Client: The target is a CSD domain-containing protein, and these are the two sequences.

Target: MTTGTVKKLVSDRGFGFITADDGKDYFFHRDGLDRSLDFDRLSGGEKVTFEVESSPRGPRAAKVSAA

Starting antibody Fv, with heavy (H:) and light (L:) chains each numbered sequentially: VH: QVQLVQSGAEVKKPGSSVKVSCKASGGTSDTYLLGWVRQAPGQGLEWVGSVLYILDTVNYARKFQGRVTITADKSSNIAYMELTSLRFEDTAVYYCARYDLFHVFMPVDDDDSDSIVWGQGTTVTVSS VL: QSALTQPPSASGSPGQSVTISCTGTYNDVGSYRGVSWYQQHAGKVPKLMIFEDTRRISGVPDRFSGSKSGNTASLTVSGLQAEDEADYYCSSAASYTQPVVFGGGTKLTVL

The predicted pose of the binder on its target:
């Protein structure tokens, strides 16, 4: 369980980046948000919790929920 | 279809600076990461640094910290690498290479070779 | 600096198989970053052959195969041909938080 802040959004492509409290940036796709968040209502600055999902394609934020 | 076209060969004296350009054909994207890799004669590939467009994050290999500056002009689709205080061992071919990180993080429906594109290389020779 | 270890050379006769190893750490090979393999003939730019550990780029013959176990990735070239004589580099995939890391390269000689 990792905590961070939504930093950058590419709204027309459905993804963005979360800056974790340790300073690392994580990619997230709208499909990785849980029901507590609506991608279309994100504007940056929202506090979130998430899980880091490992893959050959690199880390990403999954199960992203409001903090 | 995308091509990275680099500036021409340079011959430089020790202690001077070189600035290599890399122009992409086609459009630009915030998901691009543009990196610089060099290869000295008879040596392997060596990462120099990169810029990630969406975060404006520039990372340099520790070996080059303090001597290299990587910039990108998104409006002209040109990236630059400047290396200062040149030494004889900086003689190398310098390549730009571009990744689209969106394809790295999303399920890929094709086995597309467009995941990375290399420039043709720029030979920098440092001699007296 | 190289963080990935490759043998400096490998060789085989035509028709044989050769495997080139690429050993790193959990954070660059064993975990979330895919391994790529590049082929470079003398005087040419590097050509991406394999990405995401095992996926061949379109047009690359299936006699080139990649695999990964733990912190070691491998490129296997089966049915070795003279044109396979080249330098081969592994790398960890670029990510938005990590630089590209290259192996030191392996010179493959076809005997």
């Amino acid at each position: 369980m990792t905590t961070g802040t939504v930093k950058k959004l590419v709204s027309d492509r459905g993804f963005g980046f979360i800056t974790a409290d340790d300073g690392k940036d994580y990619f997230f796709h709208r499909d990785g948000l849980d029901r507590s968040l609506d991608f279309d209502r994100l504007s940056g600055g929202e506090k979130v919790t998430f899980e880091v999902e490992s893959s050959p394609r690199g880390p990403r934020a999954a199960k992203v929920s409001a903090a | 279809q995308v091509q990275l076209v680099q500036s021409g060969a340079e011959v430089k004296k020790p202690g001077s600076s070189v600035k290599v350009s890399c122009k992409a054909s086609g459009g630009t994207s915030d998901t691009y990461l543009l990196g610089w890799v060099r290869q000295a004669p008879g040596q392997g590939l060596e990462w120099v640094g990169s810029v990630l467009y969406i975060l404006d994050t520039v990372n340099y290999a520790r070996k080059f910290q303090g001597r290299v500056t990587i910039t990108a002009d998104k409006s002209s689709n040109i990236a630059y690498m400047e290396l200062t205080s040149l030494r004889f061992e900086d003689t190398a071919v310098y390549y730009c290479a571009r990744y689209d990180l969106f394809h790295v993080f999303m399920p890929v429906d094709d086995d597309d070779s467009d995941s990375i594109v290399w420039g043709q290389g720029t030979t920098v020779t440092v001699s007296s | 600096q190289s963080a990935l270890t490759q043998p400096p050379s490998a060789s085989g006769s035509p028709g044989q198989s050769v495997t080139i190893s690429c050993t790193g750490t959990y954070n660059d090979v064993g975990s979330y970053r895919g391994v790529s393999w590049y082929q470079q003939h003398a005087g040419k730019v590097p050509k991406l052959m394999i990405f995401e550990d095992t996926r061949r780029i379109s047009g690359v013959p299936d006699r080139f195969s990649g695999s990964k176990s733990g912190n070691t990735a491998s490129l296997t070239v089966s049915g070795l041909q003279a044109e396979d004589e080249a330098d081969y580099y592994c790398s960890s995939a670029a990510s938005y938080t990590q630089p590209v890391v290259f192996g030191g390269g392996t010179k493959l000689t076809v005997l």

Consultant: The structures and the binding calls here all come from computation; none is a measurement.

Client: Would the H:F102L + H:M106Y + H:V108K + L:G34T variant be predicted to outcompete the starting design for the target?

Consultant: In CDR-H3, H:Phe102 only grazes target Phe15, H:Met106 packs against His29 and H:Val108 skims Arg57. In CDR-L1, L:Gly34 brushes Pro56. Yes, plausibly it would, by a wide predicted margin, so all four edits are carried forward. The binder shifts on the target. H:Leu102 now packs against target Arg13, Phe15 and Phe27, H:Tyr106 reaches Phe27, His29 and Arg60 and hydrogen-bonds to Asp31, and L:Thr34 packs on Pro56. H:Lys108 finds no steady partner. H:Asp100 gains a salt bridge with Arg13, while L:Tyr96 gives up contacts with Phe17 and Phe27. Tyrosine's pairing of an aromatic ring with a hydroxyl probably helps, but the edits aren't separated.

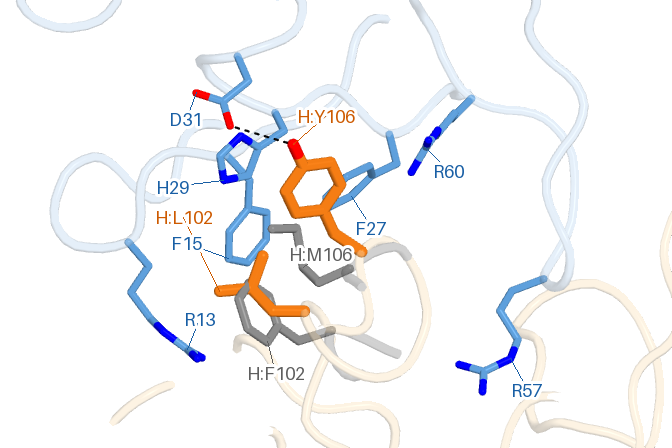
H:F102L and H:M106Y near target Arg13, Phe15, Phe27, His29, Asp31, Arg57 and Arg60, with old side chains gray, new ones orange and target residues blue. The close-ups each come from a single predicted structure, whose polar contacts are dashed; some don't hold up in repeat predictions, and the text doesn't count them.

Client: Is H:L102N + H:F105Y + L:R33I + L:T34V expected to increase the affinity of the binder for the target?

Consultant: In the incumbent, H:Leu102 lies against target Arg13, Phe15 and Phe27. H:Phe105 packs on Phe17 and Phe27, and its backbone hydrogen-bonds to Arg60. L:Arg33 grazes Pro56, which L:Thr34 packs against. No; a large decrease is expected. The model finds no pose it trusts, so there are no new contacts to read. One plausible factor is H:Asn102, a polar side chain placed among phenylalanines.

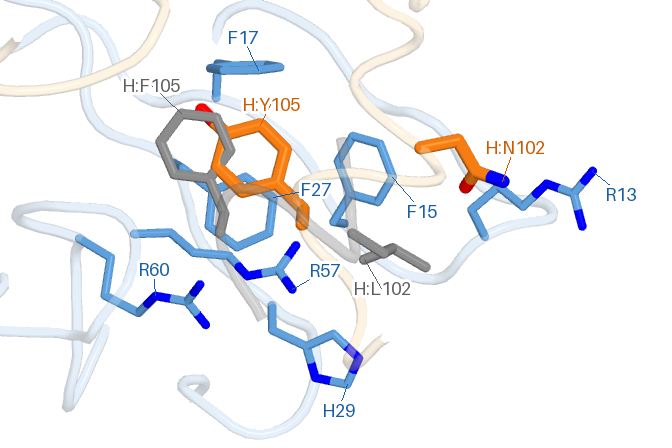
H:L102N and H:F105Y near target Arg13, Phe15, Phe17, Phe27, His29, Arg57 and Arg60.

Client: Is the binder predicted to bind better or worse after H:I54L + H:D100Y + L:A93G?

Consultant: H:Ile54, in CDR-H2, packs on target Lys8 and Phe17. H:Asp100 holds its salt bridge with Arg13, and L:Ala93, in CDR-L3, has no steady contact. Worse, apparently, and by a lot in the prediction. No reliable placement emerges. H:Tyr100 cannot supply the negative charge that faces Arg13, which may contribute.

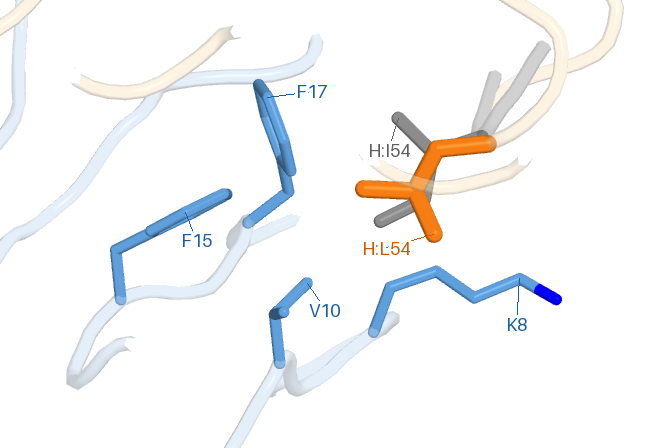
H:I54L near target Lys8, Val10, Phe15 and Phe17.

Client: Would the H:H103F + H:V104L + H:P107G variant be predicted to outcompete the incumbent?

Consultant: All three positions are in CDR-H3, and each old residue merely skims target Arg57. Yes, plausibly it would, with a clear predicted gain, and the three edits join the incumbent. The new residues still only skim Arg57. Around them, the backbone of H:Tyr106 gains a hydrogen bond to Arg57, L:Arg33 packs on Pro56, and the L:Tyr96 side chain bonds to the backbone of Phe27. The H:Phe105 backbone loses its bond to Arg60. The edited side chains' own contacts don't explain the gain.

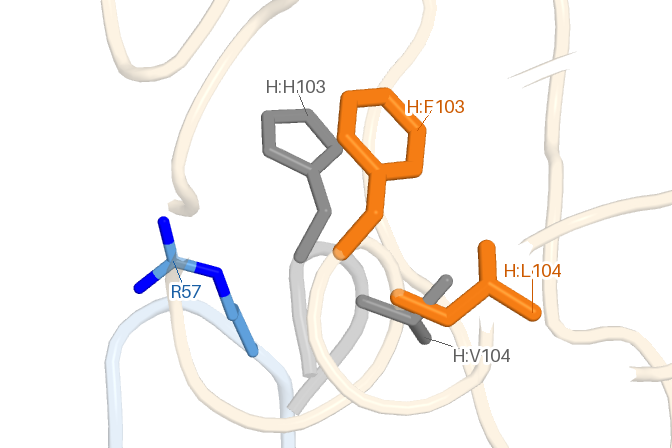
H:H103F and H:V104L near target Arg57.

Client: Is H:L52I + H:F105I + L:R33I + L:Y96V expected to increase affinity?

Consultant: H:Leu52 packs on target Phe17, H:Phe105 on Phe17 and Phe27, and L:Arg33 on Pro56. L:Tyr96 packs on Phe27 and hydrogen-bonds to the backbones of Phe27 and Pro59. No; a large decrease is expected. H:Ile52 and L:Ile33 have no steady contact, H:Ile105 keeps only Phe27, and L:Val96 has just a backbone-to-backbone bond with Arg57. Losing two aromatic rings and a tyrosine hydroxyl likely weakens this face, though the shares can't be divided.

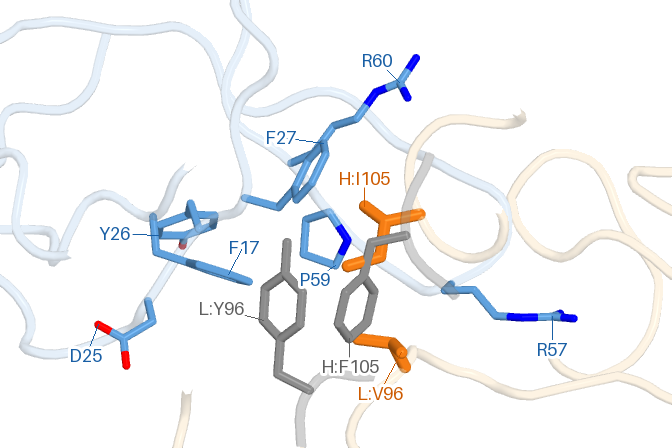
H:F105I and L:Y96V near target Phe17, Asp25, Tyr26, Phe27, Arg57, Pro59 and Arg60.

Client: Is the binder predicted to bind better or worse after H:I54V + H:L55E + H:L102I + H:F105Y?

Consultant: H:Ile54 packs on target Lys8 and Phe17, and H:Leu55 on Lys7, Phe17 and Asp25. H:Leu102 covers Arg13, Phe15 and Phe27, while H:Phe105 covers Phe17 and Phe27. Worse, with a large predicted drop. The modelled complex is too uncertain to yield contacts. H:Glu55 would bring a negative charge toward Asp25 and Phe17, a possible cost even with Lys7 close by.

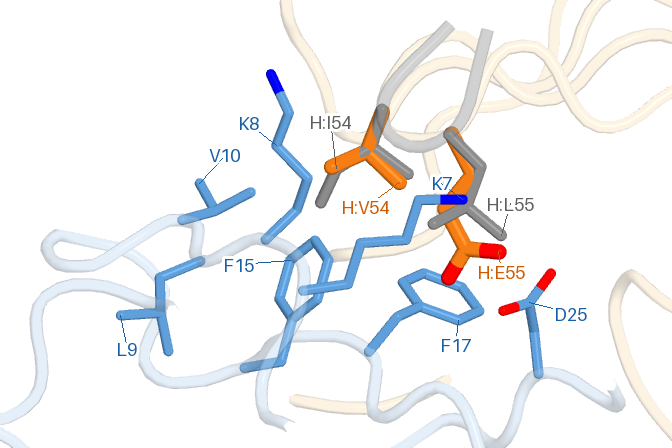
H:I54V and H:L55E, laid onto the earlier design's pose, near target Lys7, Lys8, Leu9, Val10, Phe15, Phe17 and Asp25.

Client: Would the H:D30E + H:T31G + H:D100F + H:G107T variant be predicted to outcompete the incumbent?

Consultant: In CDR-H1, H:Asp30 grazes target Val10 and Phe15, and H:Thr31 packs on Val10. H:Asp100 pairs with Arg13, and H:Gly107 skims Arg57. No, plausibly it would lose, and heavily. H:Gly31 only grazes Val10 and Phe15, and H:Phe100 packs on Arg13 and Phe15 without a charge to offer. H:Asp114 picks up a salt bridge with Arg13, yet the prediction still falls. L:Arg33 also leaves Pro56. The lost H:Asp100 charge may matter, but it isn't isolated.

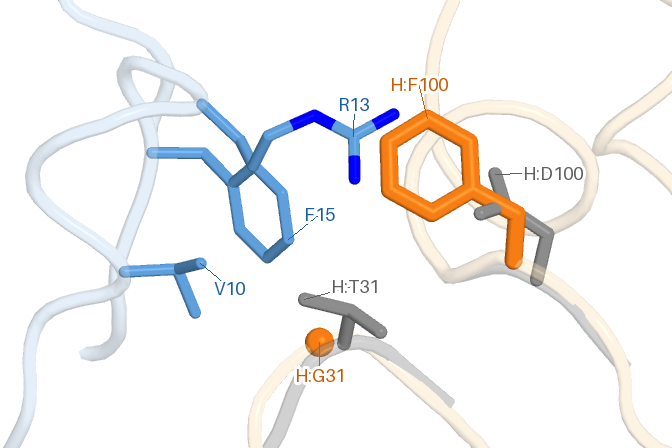
H:T31G and H:D100F near target Val10, Arg13 and Phe15.

Client: Is H:D30G + H:T31I + H:L55V expected to increase affinity?

Consultant: H:Asp30 grazes target Val10 and Phe15, H:Thr31 packs on Val10, and H:Leu55 meets Lys7, Phe17 and Asp25. No; a large decrease is expected. The model can't settle the variant on the target. H:Val55 is shorter than leucine and may fill less of the space by Phe17, but that is a tentative reading.

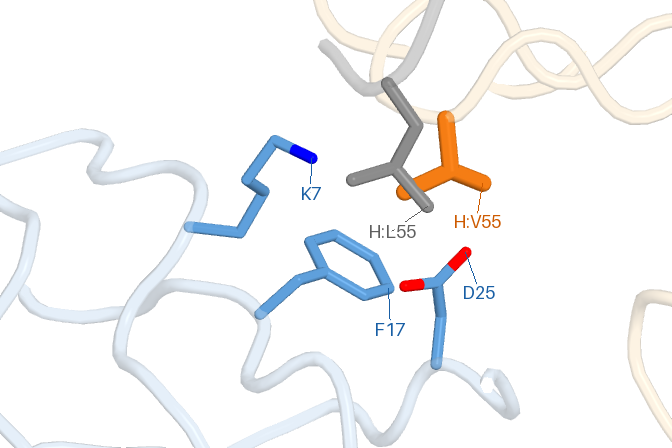
H:L55V near target Lys7, Phe17 and Asp25.

Client: Is the binder predicted to bind better or worse after H:L55Y + H:D100E + H:L102D?

Consultant: H:Leu55 packs on target Lys7, Phe17 and Asp25, H:Asp100 forms the Arg13 salt bridge, and H:Leu102 lies against Arg13, Phe15 and Phe27. Much worse, by the prediction. The pose shifts. H:Tyr55 keeps Phe17 and Asp25 but not Lys7. H:Glu100 packs on Arg13 without the salt bridge, which H:Asp102 now makes. L:Arg33 leaves Pro56, and L:Tyr96 loses its bond to the Phe27 backbone. A charge at H:102 does reach Arg13, but it also sits against two phenylalanines, a likely drawback.

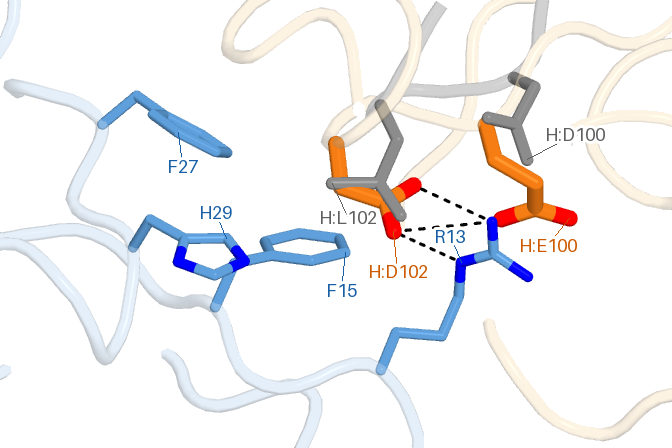
H:D100E and H:L102D near target Arg13, Phe15, Phe27 and His29.

Client: Would the H:I54T + H:L55A + H:D100H + H:L104S variant be predicted to outcompete the incumbent?

Consultant: H:Ile54 packs on target Lys8 and Phe17, and H:Leu55 on Lys7, Phe17 and Asp25. H:Asp100 pairs with Arg13, and H:Leu104 skims Arg57. No, plausibly it would lose by a wide margin. No dependable pose comes out. The variant trims greasy bulk near Phe17 and removes the acid facing Arg13, and either could hurt.

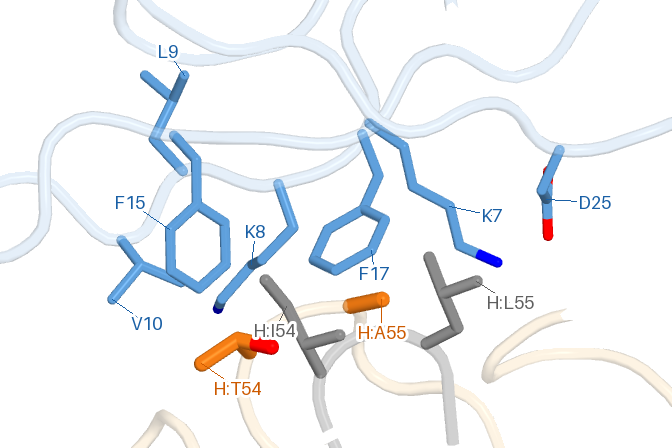
H:I54T and H:L55A near target Lys7, Lys8, Leu9, Val10, Phe15, Phe17 and Asp25.

Client: Is H:I54L + L:R33E + L:Y96E expected to increase affinity?

Consultant: H:Ile54 packs on target Lys8 and Phe17, and L:Arg33 on Pro56. L:Tyr96 packs on Phe27 and bonds to the backbones of Phe27 and Pro59. No; a decrease is expected, plain rather than large. H:Leu54 keeps both contacts and adds Val10, and L:Glu33 stays on Pro56. L:Glu96 swaps its old contacts for a salt bridge with Lys24. The H:Tyr106 backbone loses its bond to Arg57. The new salt bridge apparently doesn't make up for the lost tyrosine contacts.

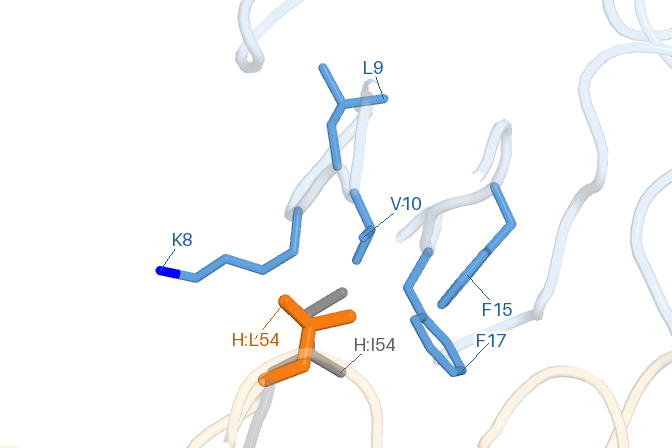
H:I54L near target Lys8, Leu9, Val10, Phe15 and Phe17.

Client: Is the binder predicted to bind better or worse after H:I54D + H:L102Q + L:T34I?

Consultant: H:Ile54 packs on target Lys8 and Phe17, H:Leu102 on Arg13, Phe15 and Phe27, and L:Thr34 shares a backbone-to-backbone hydrogen bond with Pro56. Worse, with a large predicted loss and no trustworthy pose. Two greasy side chains beside phenylalanines become polar or charged, which probably costs packing.

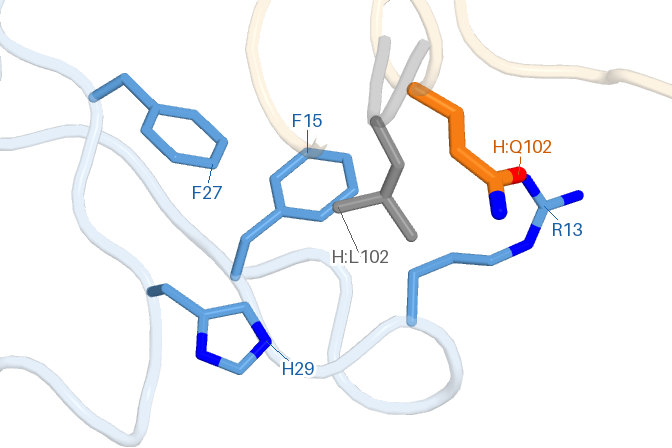
H:L102Q near target Arg13, Phe15, Phe27 and His29.

Client: Would the H:T31D + H:L52I + H:F105Y + H:Y106M variant be predicted to outcompete the incumbent?

Consultant: H:Thr31 packs on target Val10, H:Leu52 on Phe17, and H:Phe105 on Phe17 and Phe27. H:Tyr106 packs on Phe27, His29 and Arg60, hydrogen-bonds to His29 and Asp31, and has a backbone bond to Arg57. No, plausibly it would lose, by a plain margin. H:Asp31 does gain a salt bridge with Arg13, and H:Tyr105 keeps both phenylalanines. But H:Ile52 has no steady contact, H:Met106 loses Arg60 and the bonds to His29 and Asp31, and L:Tyr96 loses its backbone bonds. Methionine has no hydroxyl to replace tyrosine's, a plausible part of the loss.

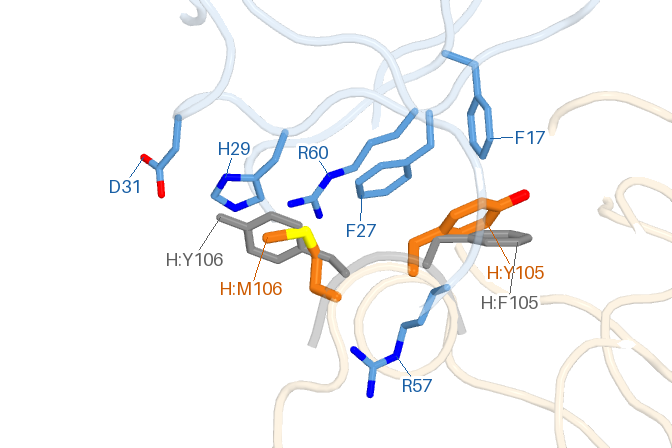
H:F105Y and H:Y106M near target Phe17, Phe27, His29, Asp31, Arg57 and Arg60.

Client: Is H:L102Y + H:Y106F + L:Y96E expected to increase affinity?

Consultant: H:Leu102 packs on target Arg13, Phe15 and Phe27. H:Tyr106 has the packing and hydrogen bonds just described, and L:Tyr96 holds Phe27 and the nearby backbone. No; a large decrease is expected. H:Tyr102 trades Phe27 for His29. H:Phe106 keeps Phe27 and His29 and adds Phe15, but loses every hydrogen bond. L:Glu96 only grazes Asp25, a residue of like charge. The missing H:106 hydroxyl is again a reasonable suspect.

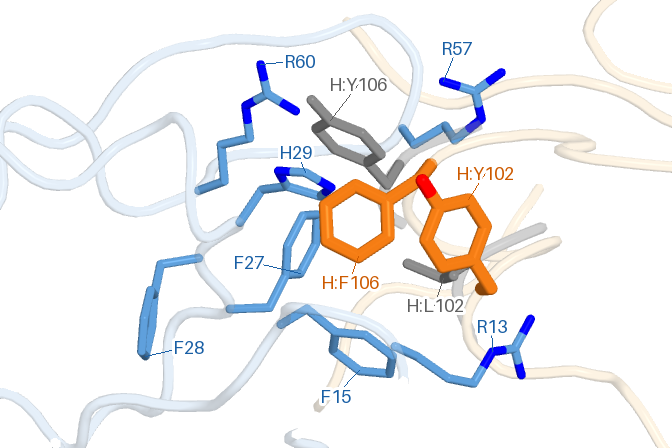
H:L102Y and H:Y106F near target Arg13, Phe15, Phe27, Phe28, His29, Arg57 and Arg60.

Client: Is the binder predicted to bind better or worse after the same three edits plus one in CDR-L2, H:L102Y + H:Y106F + L:I57P + L:Y96E?

Consultant: The three shared positions start from the same contacts, and L:Ile57 has no steady contact with the target. Worse, again by a large predicted margin. This time the model gives no pose worth reading. The shared edits already lose heavily without L:I57P, so the proline's own effect stays unclear.

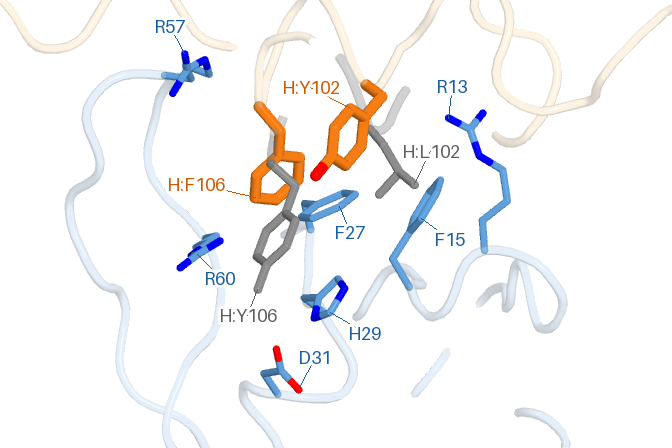
H:L102Y and H:Y106F near target Arg13, Phe15, Phe27, His29, Asp31, Arg57 and Arg60.

Client: Would the H:L55F + H:L104T + H:F105Y + L:T34L variant be predicted to outcompete the incumbent?

Consultant: H:Leu55 packs on target Lys7, Phe17 and Asp25, H:Leu104 skims Arg57, H:Phe105 packs on Phe17 and Phe27, and L:Thr34 has its backbone bond with Pro56. No, plausibly it would lose badly. The predicted placement is unreliable, and the old contacts don't show which edit is to blame.

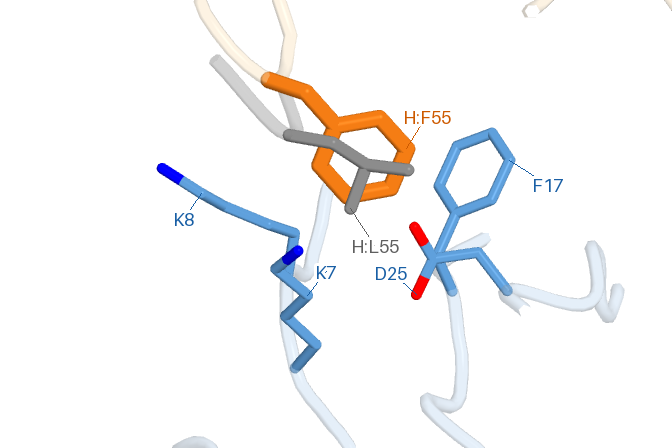
H:L55F near target Lys7, Lys8, Phe17 and Asp25.

Client: Is H:L55Y + H:L101V + H:L102I + H:L104K expected to increase affinity?

Consultant: H:Leu55 packs on target Lys7, Phe17 and Asp25, H:Leu101 on Phe15, and H:Leu102 on Arg13, Phe15 and Phe27, while H:Leu104 skims Arg57. No; a large decrease is expected, with no credible pose. H:Lys104 would set a positive charge near Arg57, which may repel it.

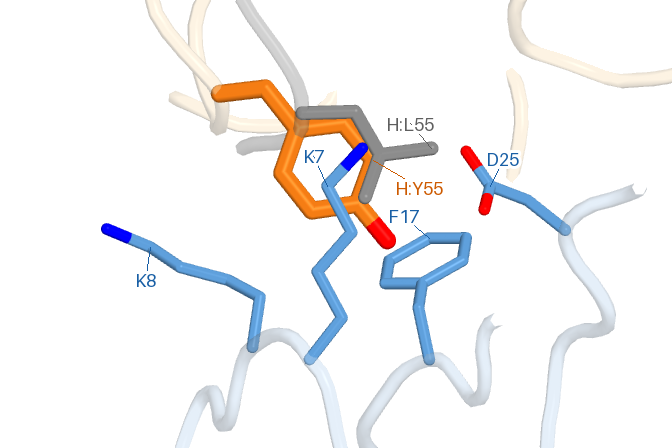
H:L55Y near target Lys7, Lys8, Phe17 and Asp25.

Client: Is the binder predicted to bind better or worse after H:L52Y + H:F103Y + H:Y106E?

Consultant: H:Leu52 packs on target Phe17, H:Phe103 skims Arg57, and H:Tyr106 keeps its contacts with Phe27, His29, Asp31, Arg57 and Arg60. Worse, and by a large predicted margin. The model commits to no pose. H:Glu106 would put a negative charge near Asp31, a likely penalty.

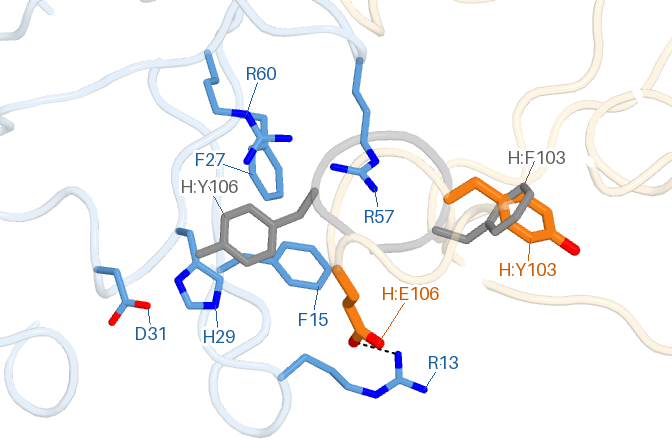
H:F103Y and H:Y106E near target Arg13, Phe15, Phe27, His29, Asp31, Arg57 and Arg60.

Client: Which design is the overall best?

Consultant: The incumbent set by H:H103F + H:V104L + H:P107G, on top of H:F102L + H:M106Y + H:V108K + L:G34T. Its predicted advantage over the starting design is large.

Final design: VH: QVQLVQSGAEVKKPGSSVKVSCKASGGTSDTYLLGWVRQAPGQGLEWVGSVLYILDTVNYARKFQGRVTITADKSSNIAYMELTSLRFEDTAVYYCARYDLLFLFYGKDDDDSDSIVWGQGTTVTVSS VL: QSALTQPPSASGSPGQSVTISCTGTYNDVGSYRTVSWYQQHAGKVPKLMIFEDTRRISGVPDRFSGSKSGNTASLTVSGLQAEDEADYYCSSAASYTQPVVFGGGTKLTVL

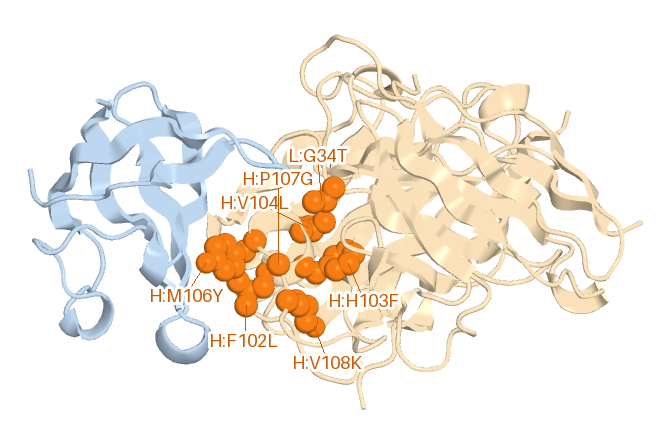
The whole final complex, target pale blue and binder pale orange, with the side chains that differ from the start as orange spheres.

Client: So what does this target want from a binder?

Consultant: The predictions favor greasy side chains against target Phe15, Phe17 and Phe27: leucine at H:52, H:55, H:101 and H:102, isoleucine at H:54 and phenylalanine at H:105. Every replacement of these residues loses, even conservative ones, though always alongside other edits. They favor tyrosine at H:106, where packing combines with hydrogen bonds to His29 and Asp31; methionine, phenylalanine and glutamate all fall short in mixed variants. Tyrosine at L:96 also looks valuable, for Phe27 and the nearby backbone.

Acids suit the target's arginines: H:Asp100 pairs with Arg13, and L:Glu52, never varied, pairs with Arg57. An acid elsewhere that reaches Arg13, as at H:31 or H:102, doesn't rescue its variant. By Pro56, the favored pair is L:Arg33 and L:Thr34.

What to avoid, as far as the predictions go, is polar or charged groups among the phenylalanines, loss of the H:106 hydroxyl, and loss of the acid at H:100. Because edits always come in groups, these are leanings, not proven single-residue effects.